# Mutating a helical minibinder against an RGS domain

The target was an RGS domain-containing protein from Osteoglossocephalai, a group of bony fishes; the sequence may cover just one domain.

Target sequence: MCKGLSYLPSSCLEKSLDGKAPQHLDALLNNKNTLHAFRCFLKSEFSEENLDFWLACEEYRVSPSNVLKSKASVIYSKFVNPSAPQEVNLDAETREALLNVMDSPCSDTFDTAQQRIFSLMAKDSFPRFLRLTNSIETNRAY

Starting 65-residue binder: ESMEEILRRIVEKIPNPEEAFEFLLRIYEYAKKTGDHKLAKIVRRVLRDYVRKYPDIILKLILKQ

Predicted complex (target, then binder):
């Protein structure tokens, strides 16, 4: 019945933020502890698909050429297709451009979409994350 | 009128934001449990907007621990 209260990742956030949160999203994403804390925050806002998409695109970019087509298909079906279970918010132009290259994708196929999702997180989710971490610190000092 | 519009209208009429959040979360967890992916996705969008409108919900739940 009260499982809604256990959904929040408070212990996850507190453990992963042993130090100060980075002031830039790219630095946050390059540290596994702050990355984990940010993912927990996105889960509390029901938007972890943005980070999960970004991470999938990172893995895709460095994958061997012979698996790019299959991995691109998985990323598209999981995050890009309008019916996708973890659909990220991409404009119709970007979504259509991706669809048009799924037959023969290359390593940079998702770079534009990945950058748009990074920018979305940097402008929207990341500032809220920083405010939350400051609020937690303020309330814990007392 | 879509299911999303119905849910948003219902929660607008619930004066306590924590109560509205719990209502939505219960529907979301039920939709996930029963495999109703369309409903889960709808409720998830409503939840996302609601916690952004009332950010104290998340903060209060964290501080209670």
């Amino acid at each position: 019945m009260c499982k809604g209260l256990s959904y929040l990742p408070s212990s996850c956030l507190e453990k992963s933020l042993d130090g100060k949160a980075p002031q830039h999203l790219d630095a946050l994403l390059n540290n596994k502890n702050t990355l984990h804390a940010f993912r927990c925050f996105l889960k509390s806002e029901f938007s972890e698909e943005n980070l999960d998409f970004w991470l999938a695109c990172e893995e895709y970019r460095v994958s061997p050429s012979n698996v790019l087509k299959s991995k691109a298909s998985v990323i598209y079906s999981k995050f890009v297709n309008p019916s996708a279970p973890q659909e990220v918010n991409l404009d119709a132009e970007t979504r259509e451009a991706l669809l048009n290259v799924m037959d023969s994708p290359c390593s940079d196929t998702f770079d534009t979409a990945q950058q748009r999702i990074f920018s979305l997180m940097a402008k929207d989710s990341f500032p809220r994350f920083l405010r939350l971490t400051n609020s937690i610190e303020t309330n814990r000092a007392y | 009128e879509s299911m999303e519009e119905i849910l948003r209208r219902i929660v607008e009429k619930i004066p306590n934001p924590e109560e509205a959040f719990e209502f939505l979360l219960r529907i979301y967890e039920y939709a996930k449990k029963t495999g109703d992916h369309k409903l889960a996705k709808i409720v998830r969008r409503v939840l996302r907007d609601y916690v952004r409108k009332y950010p104290d919900i998340i903060l209060k739940l964290i501080l209670k621990q």

The site lay around target F46, a loop residue flanked by acidic E45, E48 and E49. Binder helices 2 and 3 met F46, and helix 3 also reached the P82–E87 loop, D124 and R128. Helix 4 lay against the target's N-terminal segment and a hydrophobic patch at L132 and I136.

Nothing here was made or tested, so all structures and binding effects are predictions. Each trial mutated the parent, the best design up to that point, and was compared with it. All mutations are in the binder.

## Trial 1: K41Y/R44V/V51H/I58L

With K41Y/R44V/V51H/I58L, predicted affinity was far lower, and the binder could not be placed reliably. In helix 3, K41 had formed a salt bridge with target E87, and R44 with E48 and E49. Tyrosine and valine cannot replace those charges, a plausible cause, though V51H and I58L may also have contributed.

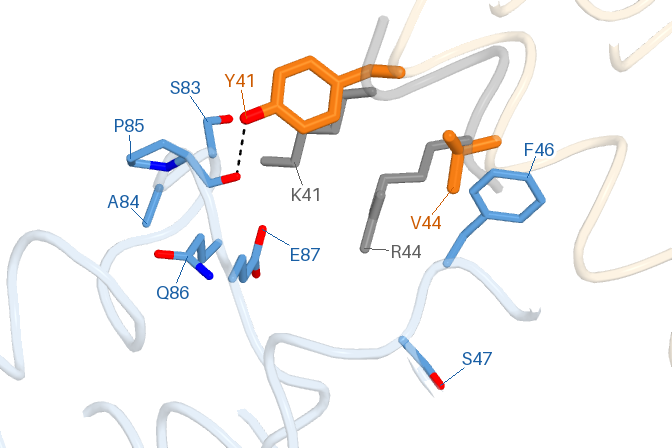
K41Y and R44V near target F46 and S83–E87, with old side chains gray, new ones orange and target residues blue. Dashes in these pictures mark polar contacts in a single prediction; the text follows the consensus of the predictions, so the two can differ.

## Trial 2: I58M

I58M, in helix 4, was predicted to diminish binding sharply. Methionine touched target S44 just as isoleucine had, so the local contacts do not explain the loss. Farther away, binder R44 gave up its salt bridges to E48 and E49 and traded its backbone hydrogen bond to F46 for one to P85, which may have been the real cost.

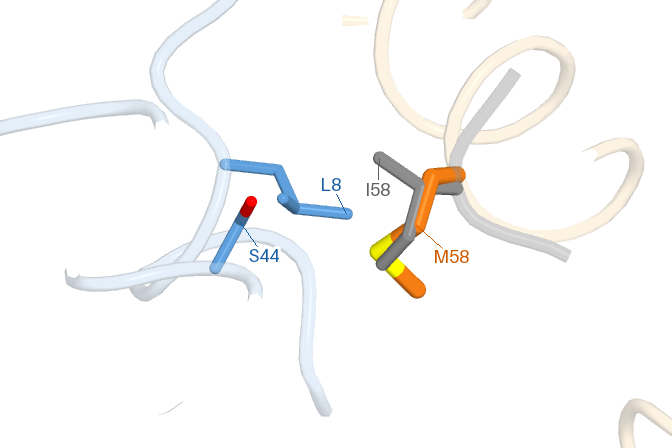
I58M beside target L8 and S44.

## Trial 3: R44Y/L47N/R48P/L63Y

Predicted affinity fell steeply with R44Y/L47N/R48P/L63Y, and no dependable complex emerged. Both arginines had hydrogen-bonded to the backbone of target F46 and paired with E49, while L47 had rested against F46. The set removed both charges, made a hydrophobic contact polar and put proline inside helix 3; any of these could have hurt.

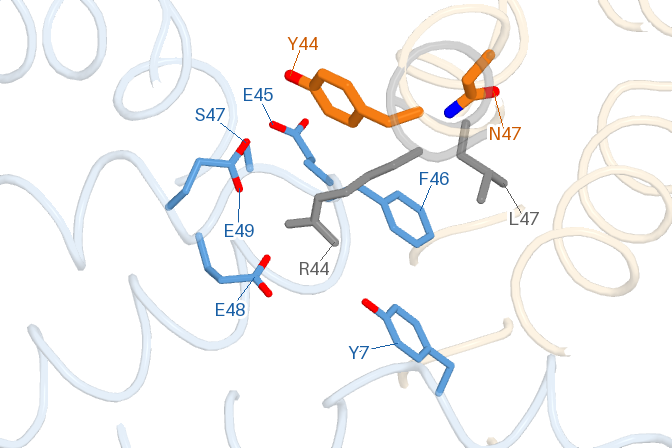
R44Y and L47N, overlaid on the parent's pose, near target Y7 and E45–E49.

## Trial 4: E22K/R44S/R48S/L63Q

E22K/R44S/R48S/L63Q was predicted to diminish binding greatly, and the binder sat differently. Its new S44 still touched target F46 and hydrogen-bonded to the backbone of target K43 and S44, but neither serine could replace the arginines' salt bridges. Binder K22 and Q63 made no lasting contact. Hydrogen bonds alone apparently could not hold the original arrangement.

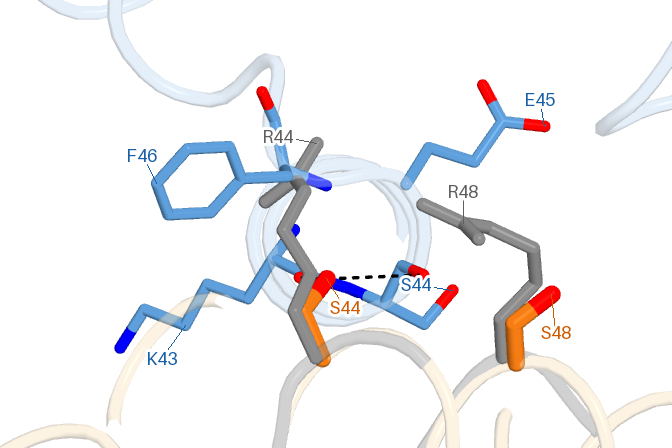
R44S and R48S near target K43–F46, with the parent overlaid on the new pose.

## Trial 5: K32N/K41L/V51I/I58W

For K32N/K41L/V51I/I58W, predicted affinity was lower. Binder K41 had hydrogen-bonded to the backbone of target P82 and A84 and paired with E87, whereas leucine only grazed that loop. Binder I51 and W58 both reached F46, but the pose shifted and F21 lost it. The added hydrophobic contact seemingly did not repay these losses.

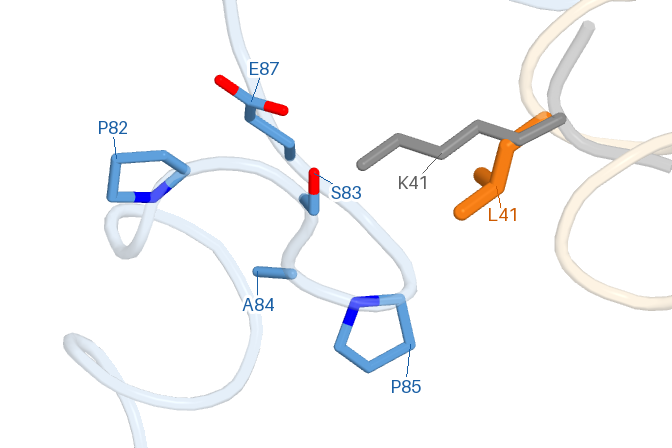
K41L against target P82–P85 and E87.

## Trial 6: E22M/K41Y/L47M/R48Y

A large drop in predicted affinity followed E22M/K41Y/L47M/R48Y, leaving the binder's position uncertain. The tyrosines removed the charges that had met target E87 and E49, and methionine replaced a leucine against F46. Lost charge pairing was a likely contributor, although the mutations could not be separated.

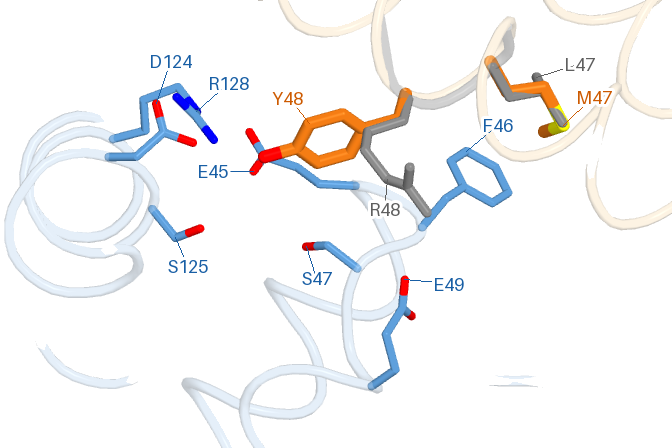
R48Y and L47M, overlaid on the parent's pose, near target E45, F46, E49 and R128.

## Trial 7: K41S/R48A/V51N/L59V

K41S/R48A/V51N/L59V gave much lower predicted affinity and no trustworthy placement. Short, neutral residues replaced the same lysine and arginine, again suggesting a need for reach and positive charge. The set also altered binder V51, which had touched target E45, and L59, which had touched L132 and S135.

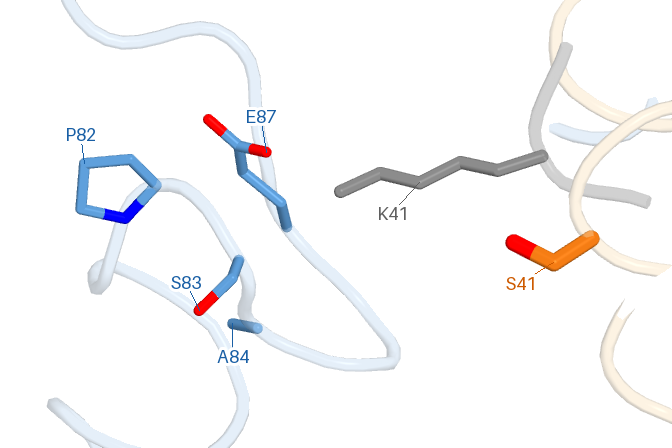
K41S beside target P82–A84 and E87.

## Trial 8: L61G

L61G was predicted to boost binding, and this design became the parent. In helix 4, leucine had leaned on target L5 and L8; glycine merely brushed L8. Elsewhere, binder L25 gained contact with Y7, and R52 gained a salt bridge with E45. Removing the side chain may have let the binder settle more favorably, outweighing the lost hydrophobic contact.

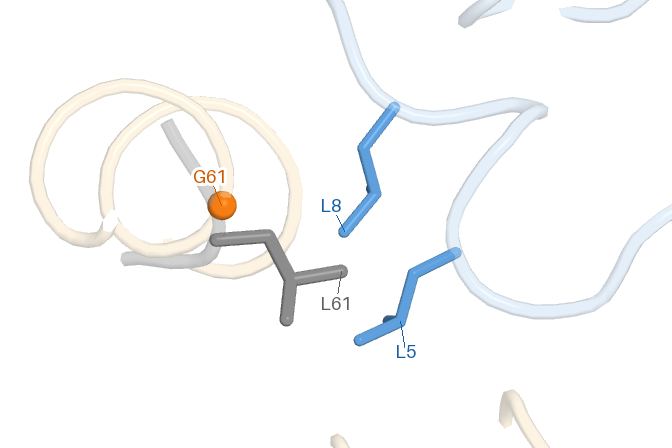
L61G near target L5 and L8.

## Trial 9: I62M

I62M lowered predicted affinity. In the new parent, this helix 4 isoleucine touched target P9, L132 and I136, and its backbone hydrogen-bonded to R140. Methionine kept P9 and reached L13 but lost the rest, while binder R44 lost its F46 hydrogen bond and E48 salt bridge. In this pose, the branched side chain seemed to suit the hydrophobic patch better.

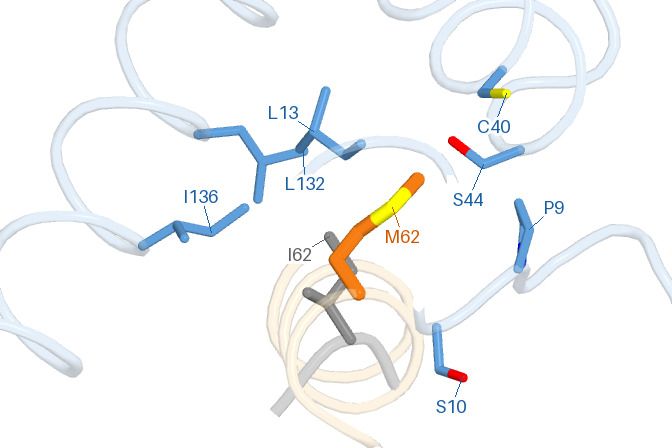
I62M among target P9, L13, L132 and I136.

## Trial 10: Y28M/R44K/I57V/I62M

Y28M/R44K/I57V/I62M was predicted to diminish binding severely, with no reliable complex to inspect. Besides repeating I62M, it removed a helix 2 aromatic ring that had touched target Y7 and F46. R44K kept the charge, and binder I57 had hardly met the target. The cause remained unresolved.

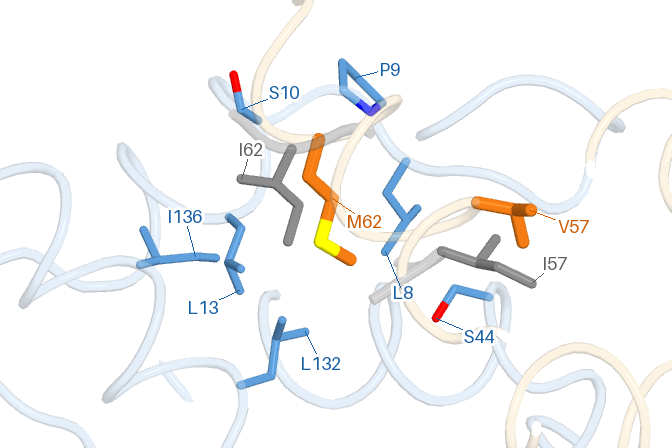
I62M and I57V near target L8, P9, L132 and I136.

## Trial 11: R44K/R48A/L63H/Q65A

Predicted affinity was far lower for R44K/R48A/L63H/Q65A. Binder K44 kept the salt bridges to target E48 and E49, though not the hydrogen bond to F46. Alanine at 48 lost both its F46 hydrogen bond and its E49 salt bridge, making R48A the leading suspect. A new hydrogen bond from binder H63 to target N139 did not compensate.

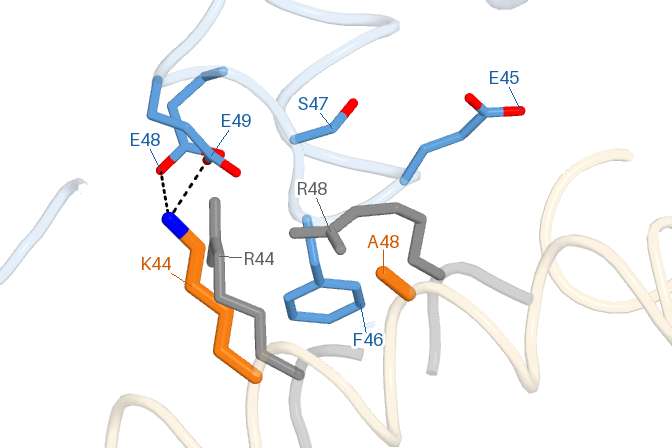
R44K and R48A along target E45–E49.

## Trial 12: L25N/R44K/I58V/I62M

L25N/R44K/I58V/I62M raised predicted affinity and became the next parent. The pose shifted: binder V58 left target P9, S44 and L132 for F41 and E45, while M62 lay against C40 and F41 and hydrogen-bonded through its backbone to S44. Binder Q65 gained a hydrogen bond to the C40 backbone, and H37 met P85. K44 retained F46 and E49, while N25 lost the leucine's contacts with G4 and Y7.

The gain probably came from seating helix 4 against target C40 and F41. No single mutation could be credited, and I62M alone had been unfavorable, so its effect evidently depended on the accompanying changes.

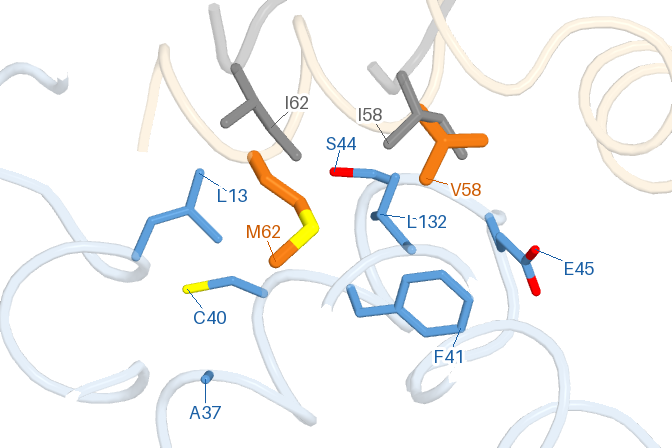
I62M and I58V near target C40, F41, S44 and E45, with the parent overlaid on the new pose.

## Trial 13: F21S/K44H/L59I/M62L

F21S/K44H/L59I/M62L was predicted to diminish binding substantially. Serine lost the phenylalanine's contact with target F46, and histidine, usually uncharged, hydrogen-bonded to the F46 backbone but lost the E49 salt bridge. Binder I59 no longer reached I136, and L62 kept C40 and F41 but lost the hydrogen bond to S44. These losses may have added up.

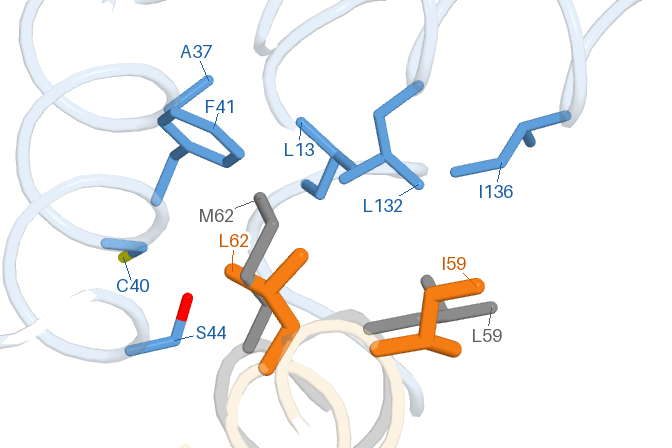
M62L and L59I near target C40, F41, L132 and I136.

## Trial 14: F21Y

F21Y left predicted affinity essentially unchanged, and the parent was retained. Tyrosine met target F46 as phenylalanine had. The ring appeared to supply the useful contact in helix 2, with the hydroxyl adding little.

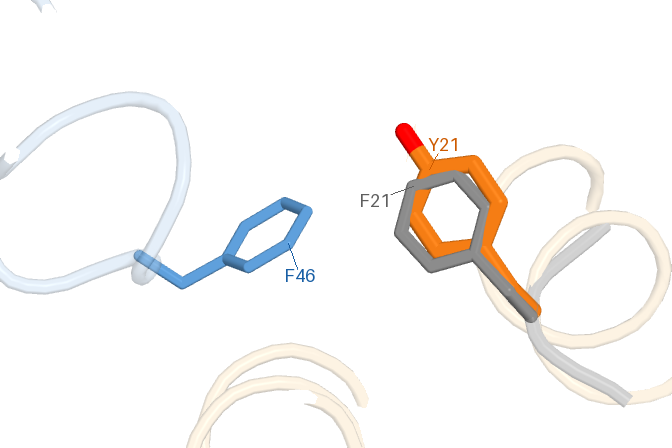
F21Y beside target F46.

## Trial 15: F21M/N25M/K41D/L47A

With F21M/N25M/K41D/L47A, predicted affinity dropped heavily and the binder adopted another pose. Binder D41 held none of the lysine's contacts, as might be expected of an acid facing target E87. Binder M25 and A47 touched F46, but M21 moved to target S44. Charge reversal and the altered hydrophobic surface could both have mattered.

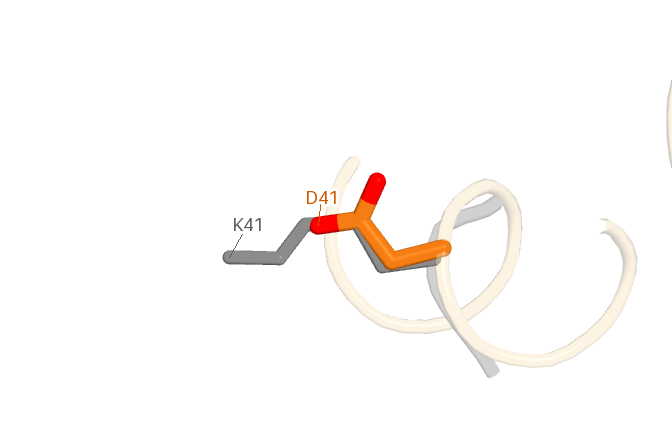
K41D, with the parent overlaid on the new pose and no target residue near enough to draw.

## Trial 16: H37Q/R52D/M62H/Q65D

H37Q/R52D/M62H/Q65D gave far lower predicted affinity. Binder R52 had paired with target D124 while lying close to the like-charged R128; aspartate paired with R128 instead. However, the pose shifted, Q37 lost P85, H62 left C40 and F41, and D65 lost the hydrogen bonds to C40 and S44. Unseating helix 4 probably outweighed any electrostatic relief.

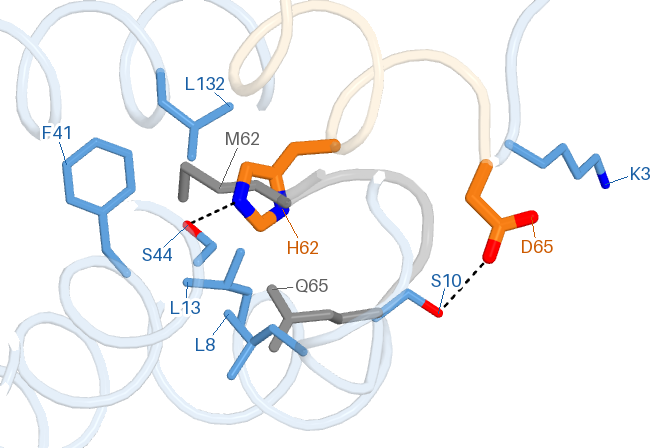
M62H and Q65D near target S10, L13, F41 and S44, with the parent overlaid on the new pose.

## Trial 17: L47G

L47G alone was predicted to diminish binding greatly. Leucine had pressed against target F46, which glycine scarcely reached, and binder V51 lost F46 too. New contacts from binder N25 and R48 did not make up for this. The mutation probably left F46 poorly covered and may also have loosened helix 3.

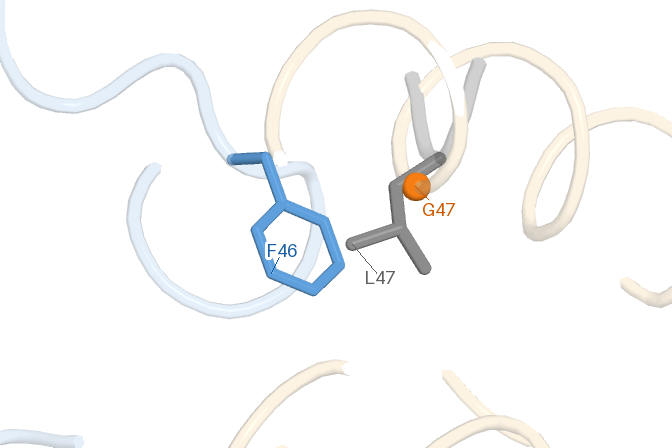
L47G beside target F46.

## Trial 18: K41E

Predicted affinity plunged with K41E, and the binder had no dependable position. Glutamate cannot donate the lysine's hydrogen bonds to the backbone of target P82 and A84, and it would repel E87. This single mutation supported the importance of K41, which earlier combinations had only suggested.

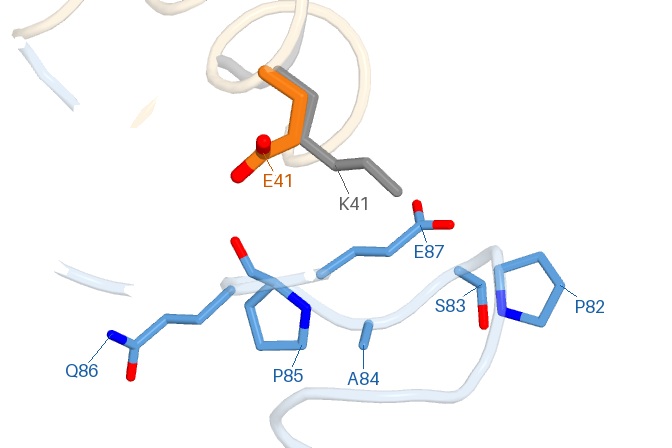
K41E, overlaid on the parent's pose, near target P82–E87.

## Trial 19: Y28K

Y28K was predicted to diminish binding. Tyrosine had lain against target F46, whereas lysine only skimmed it, and binder H37 lost P85. A flexible, charged chain was apparently a poor substitute for a ring here, despite the acidic residues around F46.

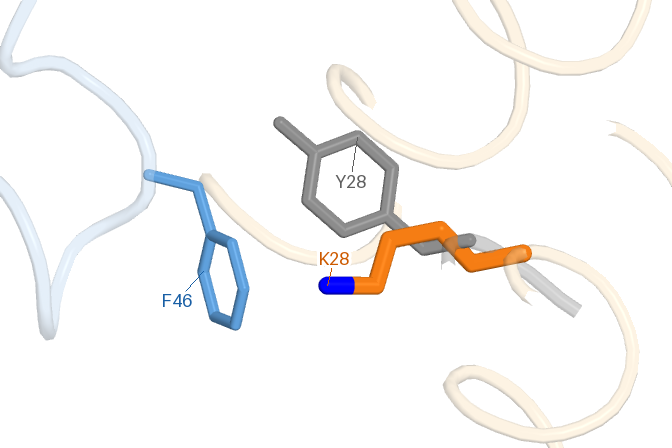
Y28K beside target F46.

## The final design

The best design came from trial 12 and carried L25N/R44K/I58V/L61G/I62M. Its predicted affinity was far higher than that of the starting binder, and its interface was modelled with confidence.

Final sequence: ESMEEILRRIVEKIPNPEEAFEFLNRIYEYAKKTGDHKLAKIVKRVLRDYVRKYPDIVLKGMLKQ

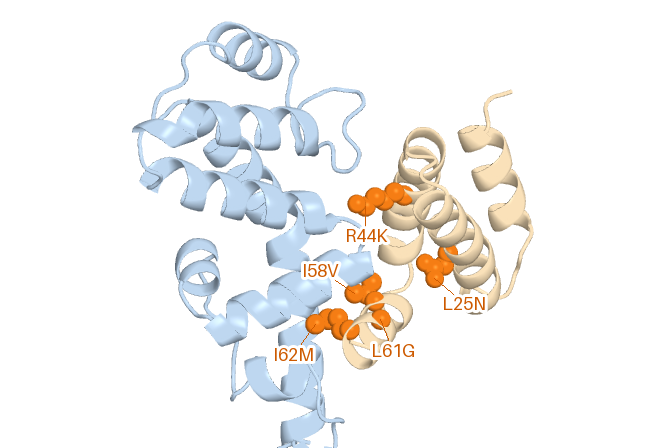
The final complex, with the target pale blue, the binder pale orange and side chains that differ from the start as orange spheres.

## What the predictions favor

The predictions favor surrounding target F46 with hydrophobic side chains: an aromatic ring at binder 21, either phenylalanine or tyrosine, along with Y28, L47 and V51. Single mutations gave the clearest support for L47 and Y28.

They also favor long, positive side chains along helix 3: K41 for the P82–E87 loop, lysine or arginine at 44 for E49, and R48 for E49 and the F46 backbone. Every variant that removed one of these charges had lower predicted affinity, although only position 41 was changed alone. Binder R52 paired with target D124, but its own contribution was never isolated.

In helix 4, the favored arrangement had glycine at 61, V58 against target F41 and E45, M62 against C40 and F41, and L59 on L132 and I136, with the terminal Q65 hydrogen-bonding to C40 and S44. This region appeared sensitive to pose, so I58V and I62M are best kept with their companion mutations.

The predictions argue against an acid at binder 41, glycine at 47, lysine at 28, neutral replacements for the basic residues facing target E49 and E87, and methionine introduced on its own at 58 or 62.